Interviewer: The target is the ribosome assembly RNA-binding protein YhbY from a Marinimicrobia bacterium: MNLTSKQRKFLKSKAHHLKPKVLIGKNNISEGVISSIDDSLNTNELIKVRFHEGKVTEDRKKMLADSLKCQVVGCIGKILILFRQNQDKDKQKIKI

The starting nanobody, numbered sequentially along its chain, is: QVQLVESGGGSVQAGGSLRLSCAASGRTSSINFMAWFRQAPGKERENVAVIFLETGNIYYAESVKGRFTISRDNAKNTVYLQMNSLKPEDTAVYYCAAYTRRKTRYGGRGLISYWGQGTQVTVSS

The two are predicted to dock like this:
Amino acid sequence: MNLTSKQRKFLKSKAHHLKPKVLIGKNNISEGVISSIDDSLNTNELIKVRFHEGKVTEDRKKMLADSLKCQVVGCIGKILILFRQNQDKDKQKIKI
Amino acid sequence: QVQLVESGGGSVQAGGSLRLSCAASGRTSSINFMAWFRQAPGKERENVAVIFLETGNIYYAESVKGRFTISRDNAKNTVYLQMNSLKPEDTAVYYCAAYTRRKTRYGGRGLISYWGQGTQVTVSS
């Protein structure tokens, strides 16, 4: 939503070596998928997720971001880079 | 907590229409978004439509785009699913879900879902 180009470049660099933590099928917002991504964002703040089925459309990316209240940092093929900074400064792992 | 009650299910011939309703009660101010899911026998539950209450953003599964419309009553905590041009493959139990957020002890936000009892939709050929 409000990531600058510099912030996106930084986050992409930091995400480079990460492996996808969650596989997403045709049900973007199934309870299991949403809970898994939410937990991963709470723990790591910056994660990769992989679309397993279907086209990776802008609508699908936007729906996930809306559901999780996170930022889409980038998309490479079927892999989406997501960022959600902890609101508690003491728990933030990634400074932007 | 949040309670959800679906209604409007039934049997209809292929090509027909049905309108489902989902009335929310309880702590409804905590609801971030509401969704319709469906589950056919022996299959996984799948998302059909989503409406985000704050923004009004709406999303549909590809299989129902152009045929189904999700909407809400501005003054009430009720969402609807208008189902047109129904096909036998739309036969399923349809569930309403509401998703809420709460603060976790680590400063993040937990996501909690609430579900209705489901309403049967049967489309005969």

All structures and binding outcomes here are computed, not measured.

The first mutant is Y59F+R109K. What do the old residues touch?

Designer: Binder Y59, in CDR2, rests on target D59, K62 and M63 and hydrogen-bonds to D66. R109, in CDR3, bonds to target N42 and Q87. Predicted binding is unchanged, so the parent stays. F59 keeps the packing without the bond, and K109 only grazes the target, suggesting those bonds are dispensable.

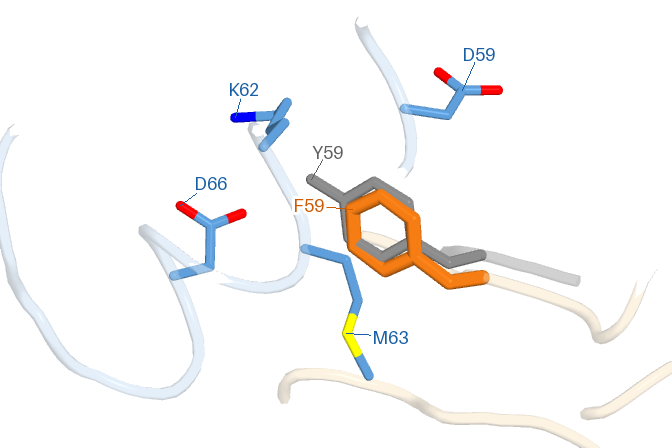
Y59F beside target D59, K62, M63 and D66, with the old side chain gray, the new one orange and target residues blue. These views use one predicted model apiece and draw its polar contacts as dashes; the discussion ignores those that don't recur across predictions.

Interviewer: What about N32H+R109G+G110R?

Designer: N32, in CDR1, brushes target K69, G110 brushes D38, and R109 bonds to N42 and Q87. This mutant ranks higher and becomes the parent. H32 hydrogen-bonds to the target backbone at D66 and S67 and lies against K69. Positions 109 and 110 make little contact, so histidine is the likeliest contributor, though it isn't tested alone.

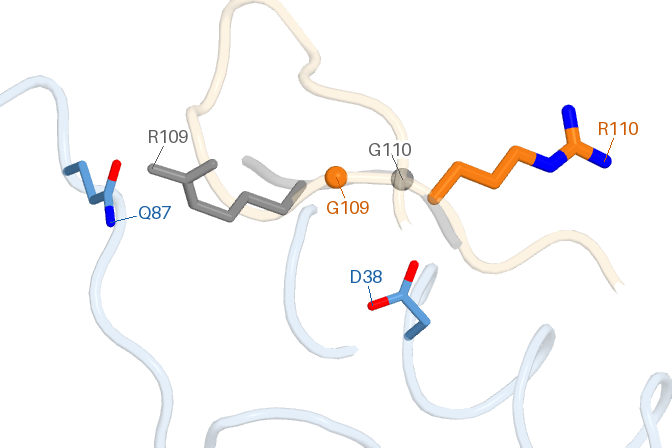
R109G+G110R with target D38 and Q87.

Interviewer: And V50Y+Y59I+G107T?

Designer: V50, in CDR2, lightly touches target I29 and M63, Y59 covers the D59–D66 stretch, and G107 skims Q87. Predicted affinity decreases. Y50 reaches the backbone of target I29, but I59 loses D59 and D66, and framework F37 leaves I29. A branched side chain may replace the flat ring poorly.

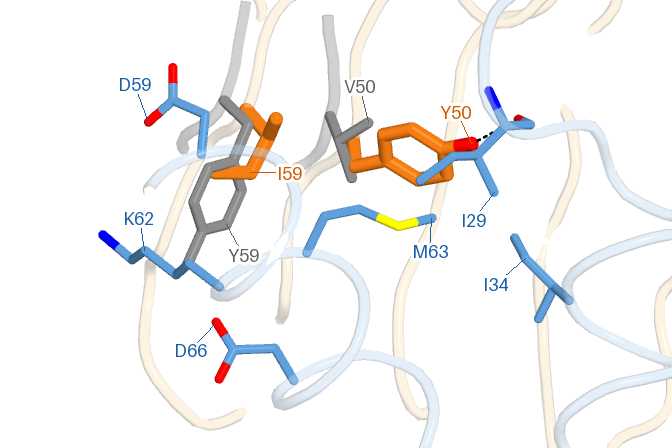
V50Y+Y59I with target I29, I34, D59, K62, M63 and D66.

Interviewer: How does F33L+Y59L+Y106Q fare?

Designer: F33, in CDR1, sits on target S67, Y59 on D59–D66, and CDR3's Y106 on K91. The mutant ranks lower. Q106 finds hydrogen bonds to target N42 and Q87, but L33 hardly reaches S67, L59 loses K62 and D66, and binder K65's salt bridge to D59 disappears. The lost ring packing probably outweighs the gains.

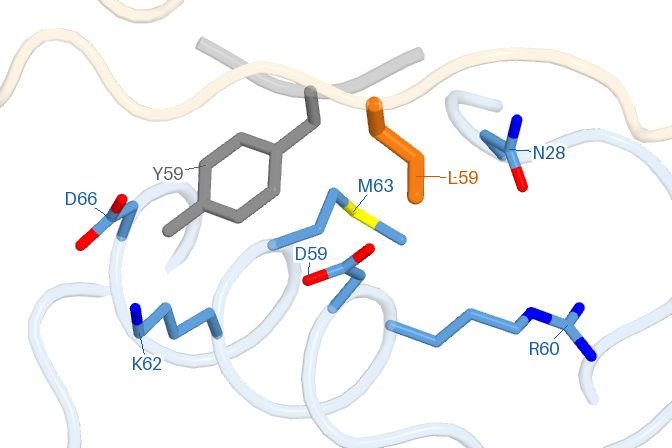
Y59L with target N28, D59, R60, K62, M63 and D66.

Interviewer: What happens with F33W+F52S?

Designer: Both phenylalanines lean on target S67, and F52, in CDR2, also covers D66. By the model, this mutant is less likely to bind. W33 adds contact with target I34 and a bond to S67's backbone, but S52 makes no lasting contact and binder H32 loses its backbone bonds. Serine may be too short, or tryptophan may displace its neighbor.

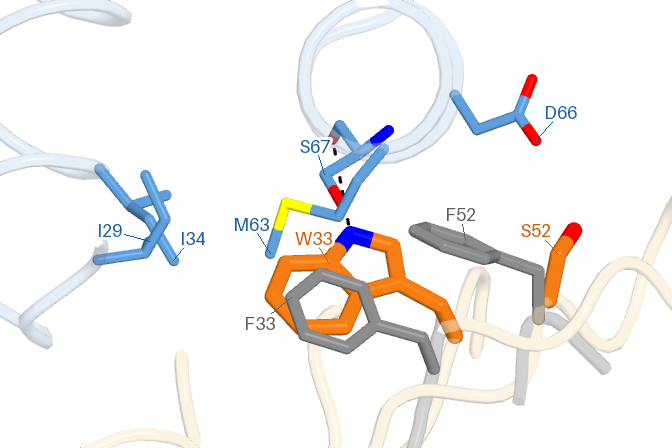
F33W+F52S with target I29, I34, M63, D66 and S67.

Interviewer: Take F33M+F52D+S113R.

Designer: Besides those rings on target D66 and S67, this replaces CDR3's S113, which hydrogen-bonds to E31. Predicted binding is sharply reduced, and the pose shifts. D52 pairs with target K69 but sits near the equally negative D66. R113 pairs with E31, while binder R101 loses its salt bridge to D38. Repulsion and that broken bridge are plausible causes.

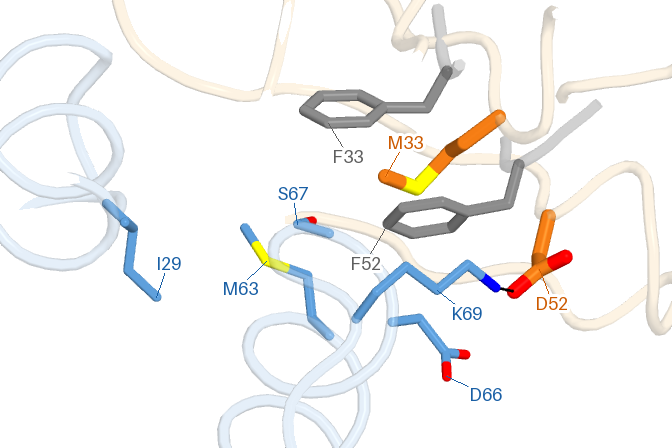
F33M+F52D with target I29, M63, D66, S67 and K69.

Interviewer: What does Y99M do alone?

Designer: Y99, in CDR3, hydrogen-bonds to the backbone of target I29. The ranking holds level, and the parent is kept. M99 merely grazes target I34, so that bond appears unnecessary.

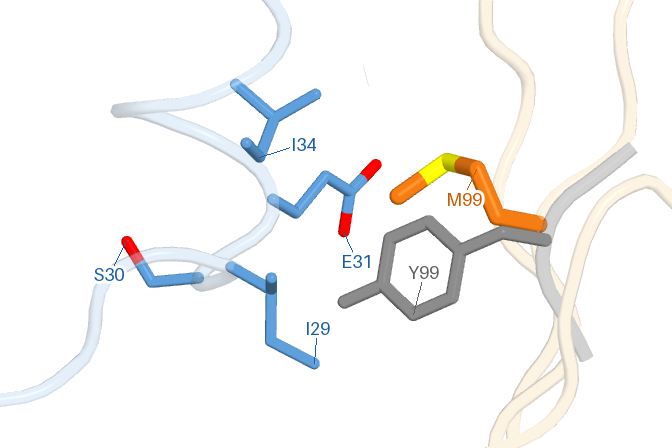
Y99M with target I29, S30, E31 and I34.

Interviewer: And H32E+Y59T+R101K?

Designer: H32 bonds to the target backbone at D66 and S67, Y59 lies along the same helix, and R101 bridges to D38 and bonds to S67's backbone. The mutant ranks far lower. The model cannot place it confidently, so there are no contacts to interpret. Disturbing these anchors together may be too much.

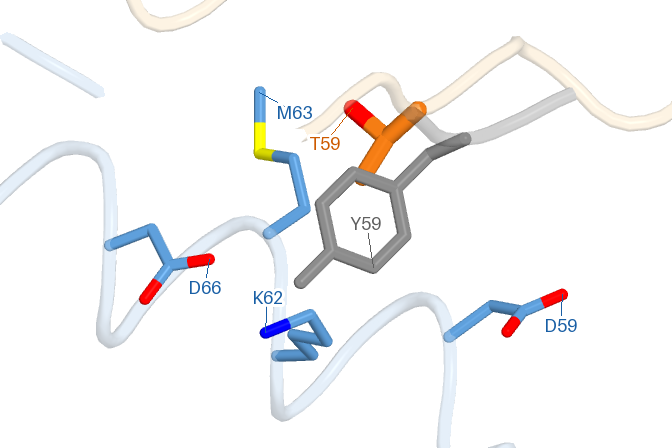
Y59T with target D59, K62, M63 and D66.

Interviewer: Where does R110M+S113Y land?

Designer: R110 only skims target D38, and S113 bonds to E31. Predicted affinity stays about the same, so neither swap is kept. M110 has no stable contact, while Y113 rests on E31 and bonds to I29's backbone. Position 110 seems not to need its charge.

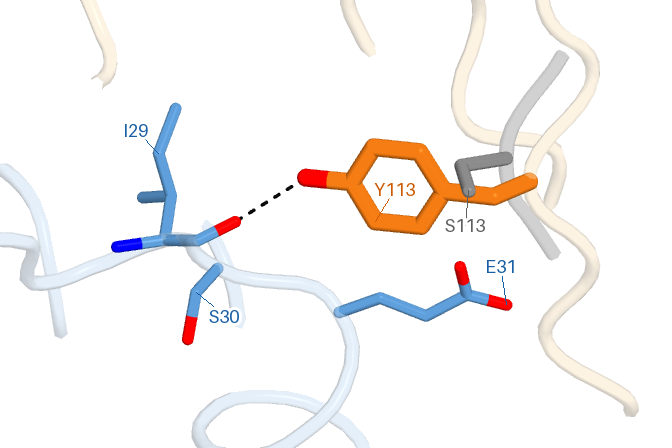
S113Y with target I29, S30 and E31.

Interviewer: How about F52N+S113M?

Designer: F52 covers target D66 and S67, and S113 holds E31. Predicted affinity decreases steeply. N52 hydrogen-bonds to D66, but M113 loses hold of the target, and binder H32's backbone bonds vanish. Those losses may explain the drop, but either swap could be responsible.

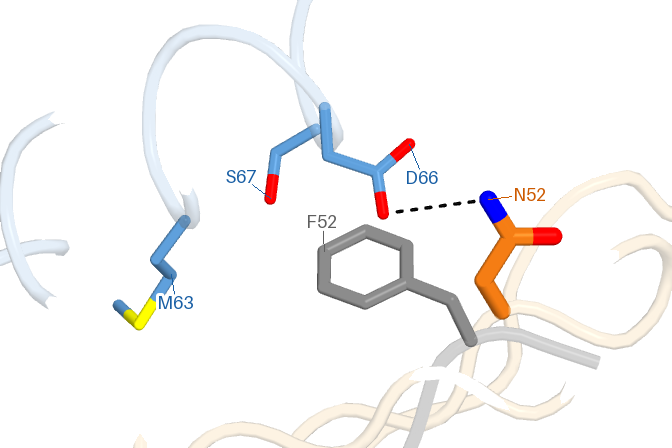
F52N with target M63, D66 and S67.

Interviewer: What about F52L+Y99F?

Designer: This replaces the ring on target D66 and S67 and removes the hydroxyl that bonds to I29. Predicted binding is improved, making this the parent. L52 still packs against D66, F99 has no persistent contact, and binder S113 settles against E31. The contacts don't clearly explain the gain.

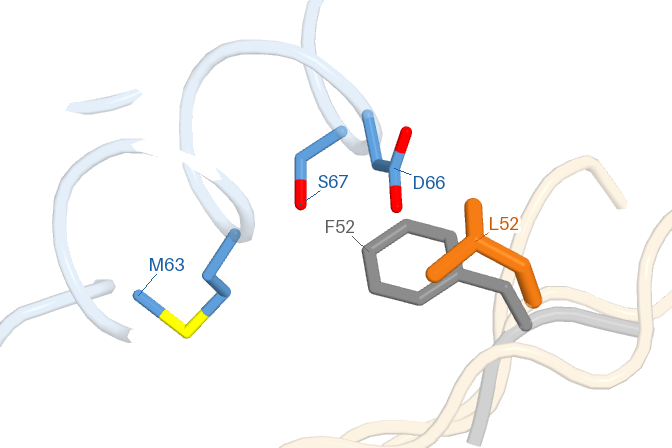
F52L with target M63, D66 and S67.

Interviewer: Then F33N+R110Y?

Designer: F33 rests on target S67, and R110 brushes D38 and D39. This one is much less likely to bind, by the model. N33 scarcely meets S67, Y110 stays peripheral, and binder H32 loses its bond to D66. I suspect the missing ring, which may also steady H32.

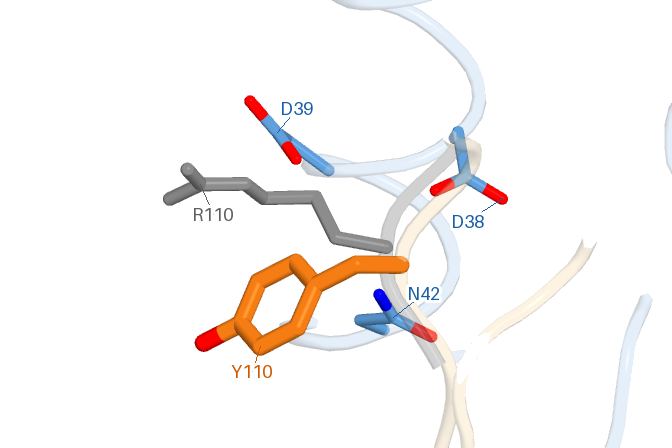
R110Y with target D38, D39 and N42.

Interviewer: What comes of Y59R+R105G+Y106M?

Designer: Y59 lies on target K62, M63 and D66, bonding to the last. R105 grazes K91, and Y106 grazes N86 and D88. The mutant ranks well below the parent. R59 keeps M63 but approaches the positive target R60, and binder K65's salt bridge breaks. The CDR3 replacements remain marginal, so lost packing and repulsion at 59 seem likelier causes.

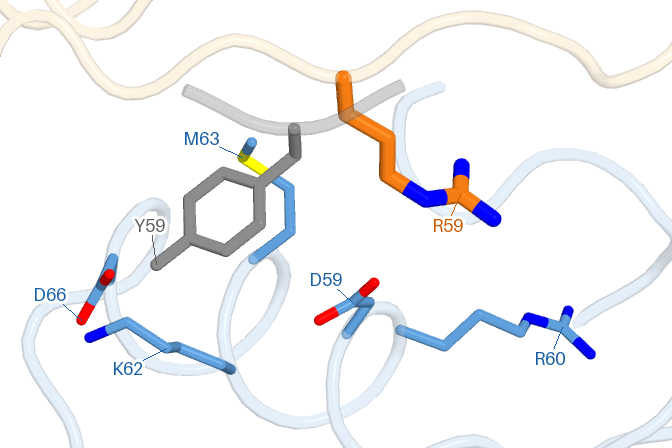
Y59R with target D59, R60, K62, M63 and D66.

Interviewer: And Y59E+G108F?

Designer: Y59 has those same partners, and G108 lightly touches target N42. Predicted binding is greatly reduced. E59 bonds to target N28 and keeps M63, but gives up K62 and D66, while F108 reaches K69. Neither charge seems to replace the ring, though losing glycine could also strain CDR3.

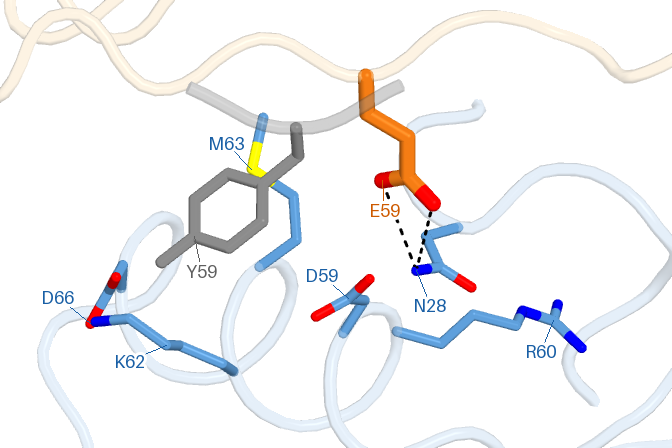
Y59E with target N28, D59, R60, K62, M63 and D66.

Interviewer: How does Y59M+Y106S compare?

Designer: Y59 again starts on target K62, M63 and D66, with Y106 just brushing N86 and D88. Predicted affinity falls a long way. M59 lies toward target N28, D59 and R60, keeping M63 but leaving K62 and D66, and S106 makes only faint contact. Hydrophobicity alone apparently isn't enough at 59.

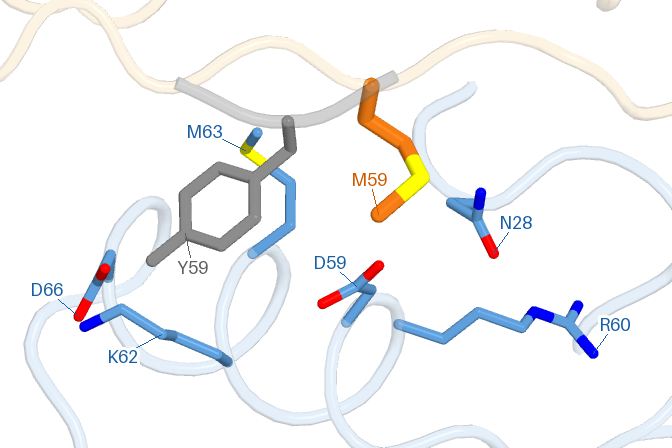
Y59M with target N28, D59, R60, K62, M63 and D66.

Interviewer: What about V50W+Y59V+F99L?

Designer: V50 and Y59 both touch target M63, Y59 also holds K62 and D66, and F99 has no regular partner. The mutant ranks far lower, and no reliable pose emerges. Tryptophan may crowd the space by M63 while valine covers too little helix, but that is conjecture.

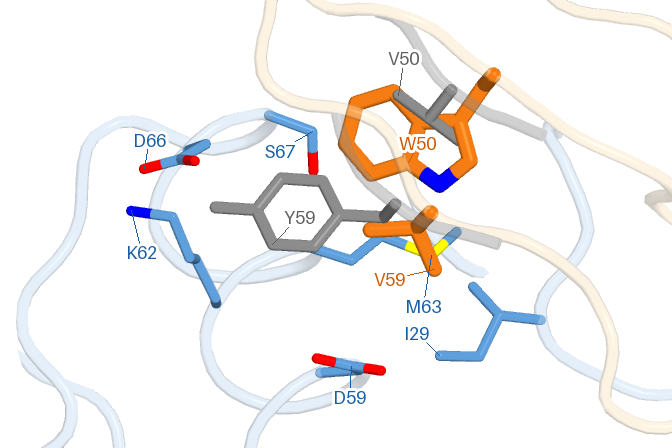
V50W+Y59V with target I29, D59, K62, M63, D66 and S67.

Interviewer: And L52N alone?

Designer: L52 packs against target D66. Predicted affinity increases, and this becomes the parent. N52 keeps the packing and hydrogen-bonds to D66's side chain and backbone. Binder T55 also bonds to D66, E54 pairs with K69, and N47 reaches R60, although H32's bond to D66 and K65's salt bridge go. A neutral amide seems to suit this acidic spot. The earlier drop with N52 therefore probably reflects S113M, or having tyrosine at 99.

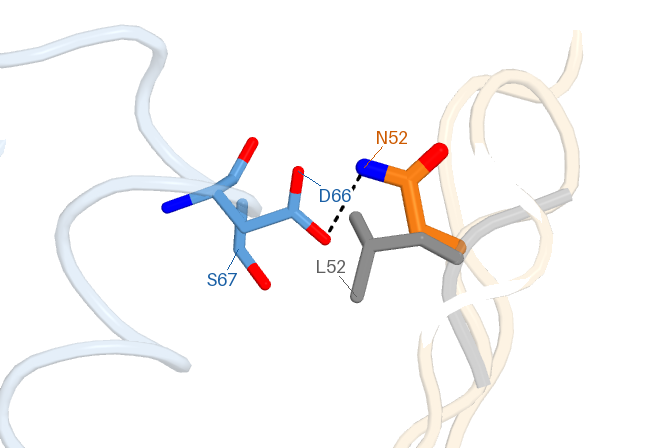
L52N with target D66 and S67.

Interviewer: What does R101M+S113R do?

Designer: R101 forms a salt bridge with target D38, despite sitting near the positive R84, and S113 skims E31. The model makes this mutant far less likely to bind. R113 pairs with E31, but M101 only rests on K69, and binder H32 loses its bond to S67. The new bridge apparently cannot replace the one to D38, though R113 could itself be harmful.

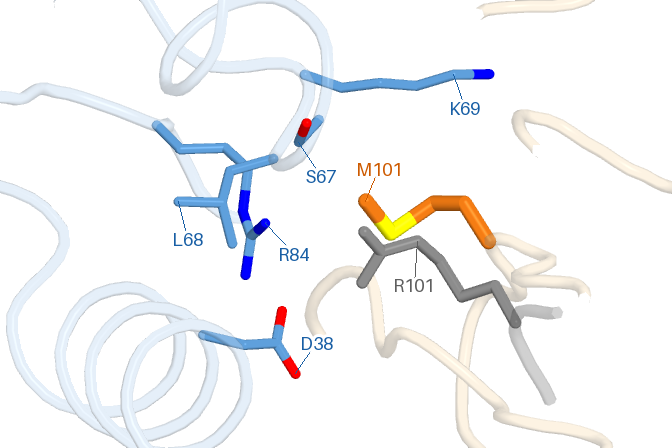
R101M with target D38, S67, L68, K69 and R84.

Interviewer: Which design is best overall?

Designer: The one carrying N32H+F52N+Y99F+R109G+G110R, which ranks far above the start and has a confidently predicted interface: QVQLVESGGGSVQAGGSLRLSCAASGRTSSIHFMAWFRQAPGKERENVAVINLETGNIYYAESVKGRFTISRDNAKNTVYLQMNSLKPEDTAVYYCAAFTRRKTRYGGGRLISYWGQGTQVTVSS

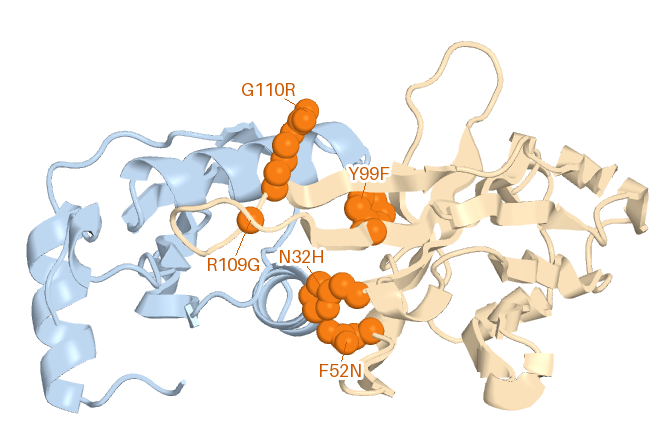
The final complex, target pale blue and binder pale orange, with side chains that differ from the start as orange spheres.

Interviewer: So what does this target want from a binder?

Designer: The predictions favor a close fit along the target helix from D59 to S67. Binder position 59 prefers an aromatic ring over K62 and M63, with the hydroxyl apparently optional. Phenylalanine at 33 covers S67, and histidine at 32 reaches the backbone beside it. Neutral hydrogen-bonding side chains suit target D66, notably N52, supported by T55 and N57. Binder R101 pairs with target D38, and E54 with K69. Positions 99, 109 and 110 look more forgiving.

The predictions disfavor non-aromatic residues at 59, replacing F33 or R101, an acid at 52 beside target D66, bulky rings at 50, and arginine or methionine at 113. Those warnings all come from combined swaps, so the blame on any single position remains an inference.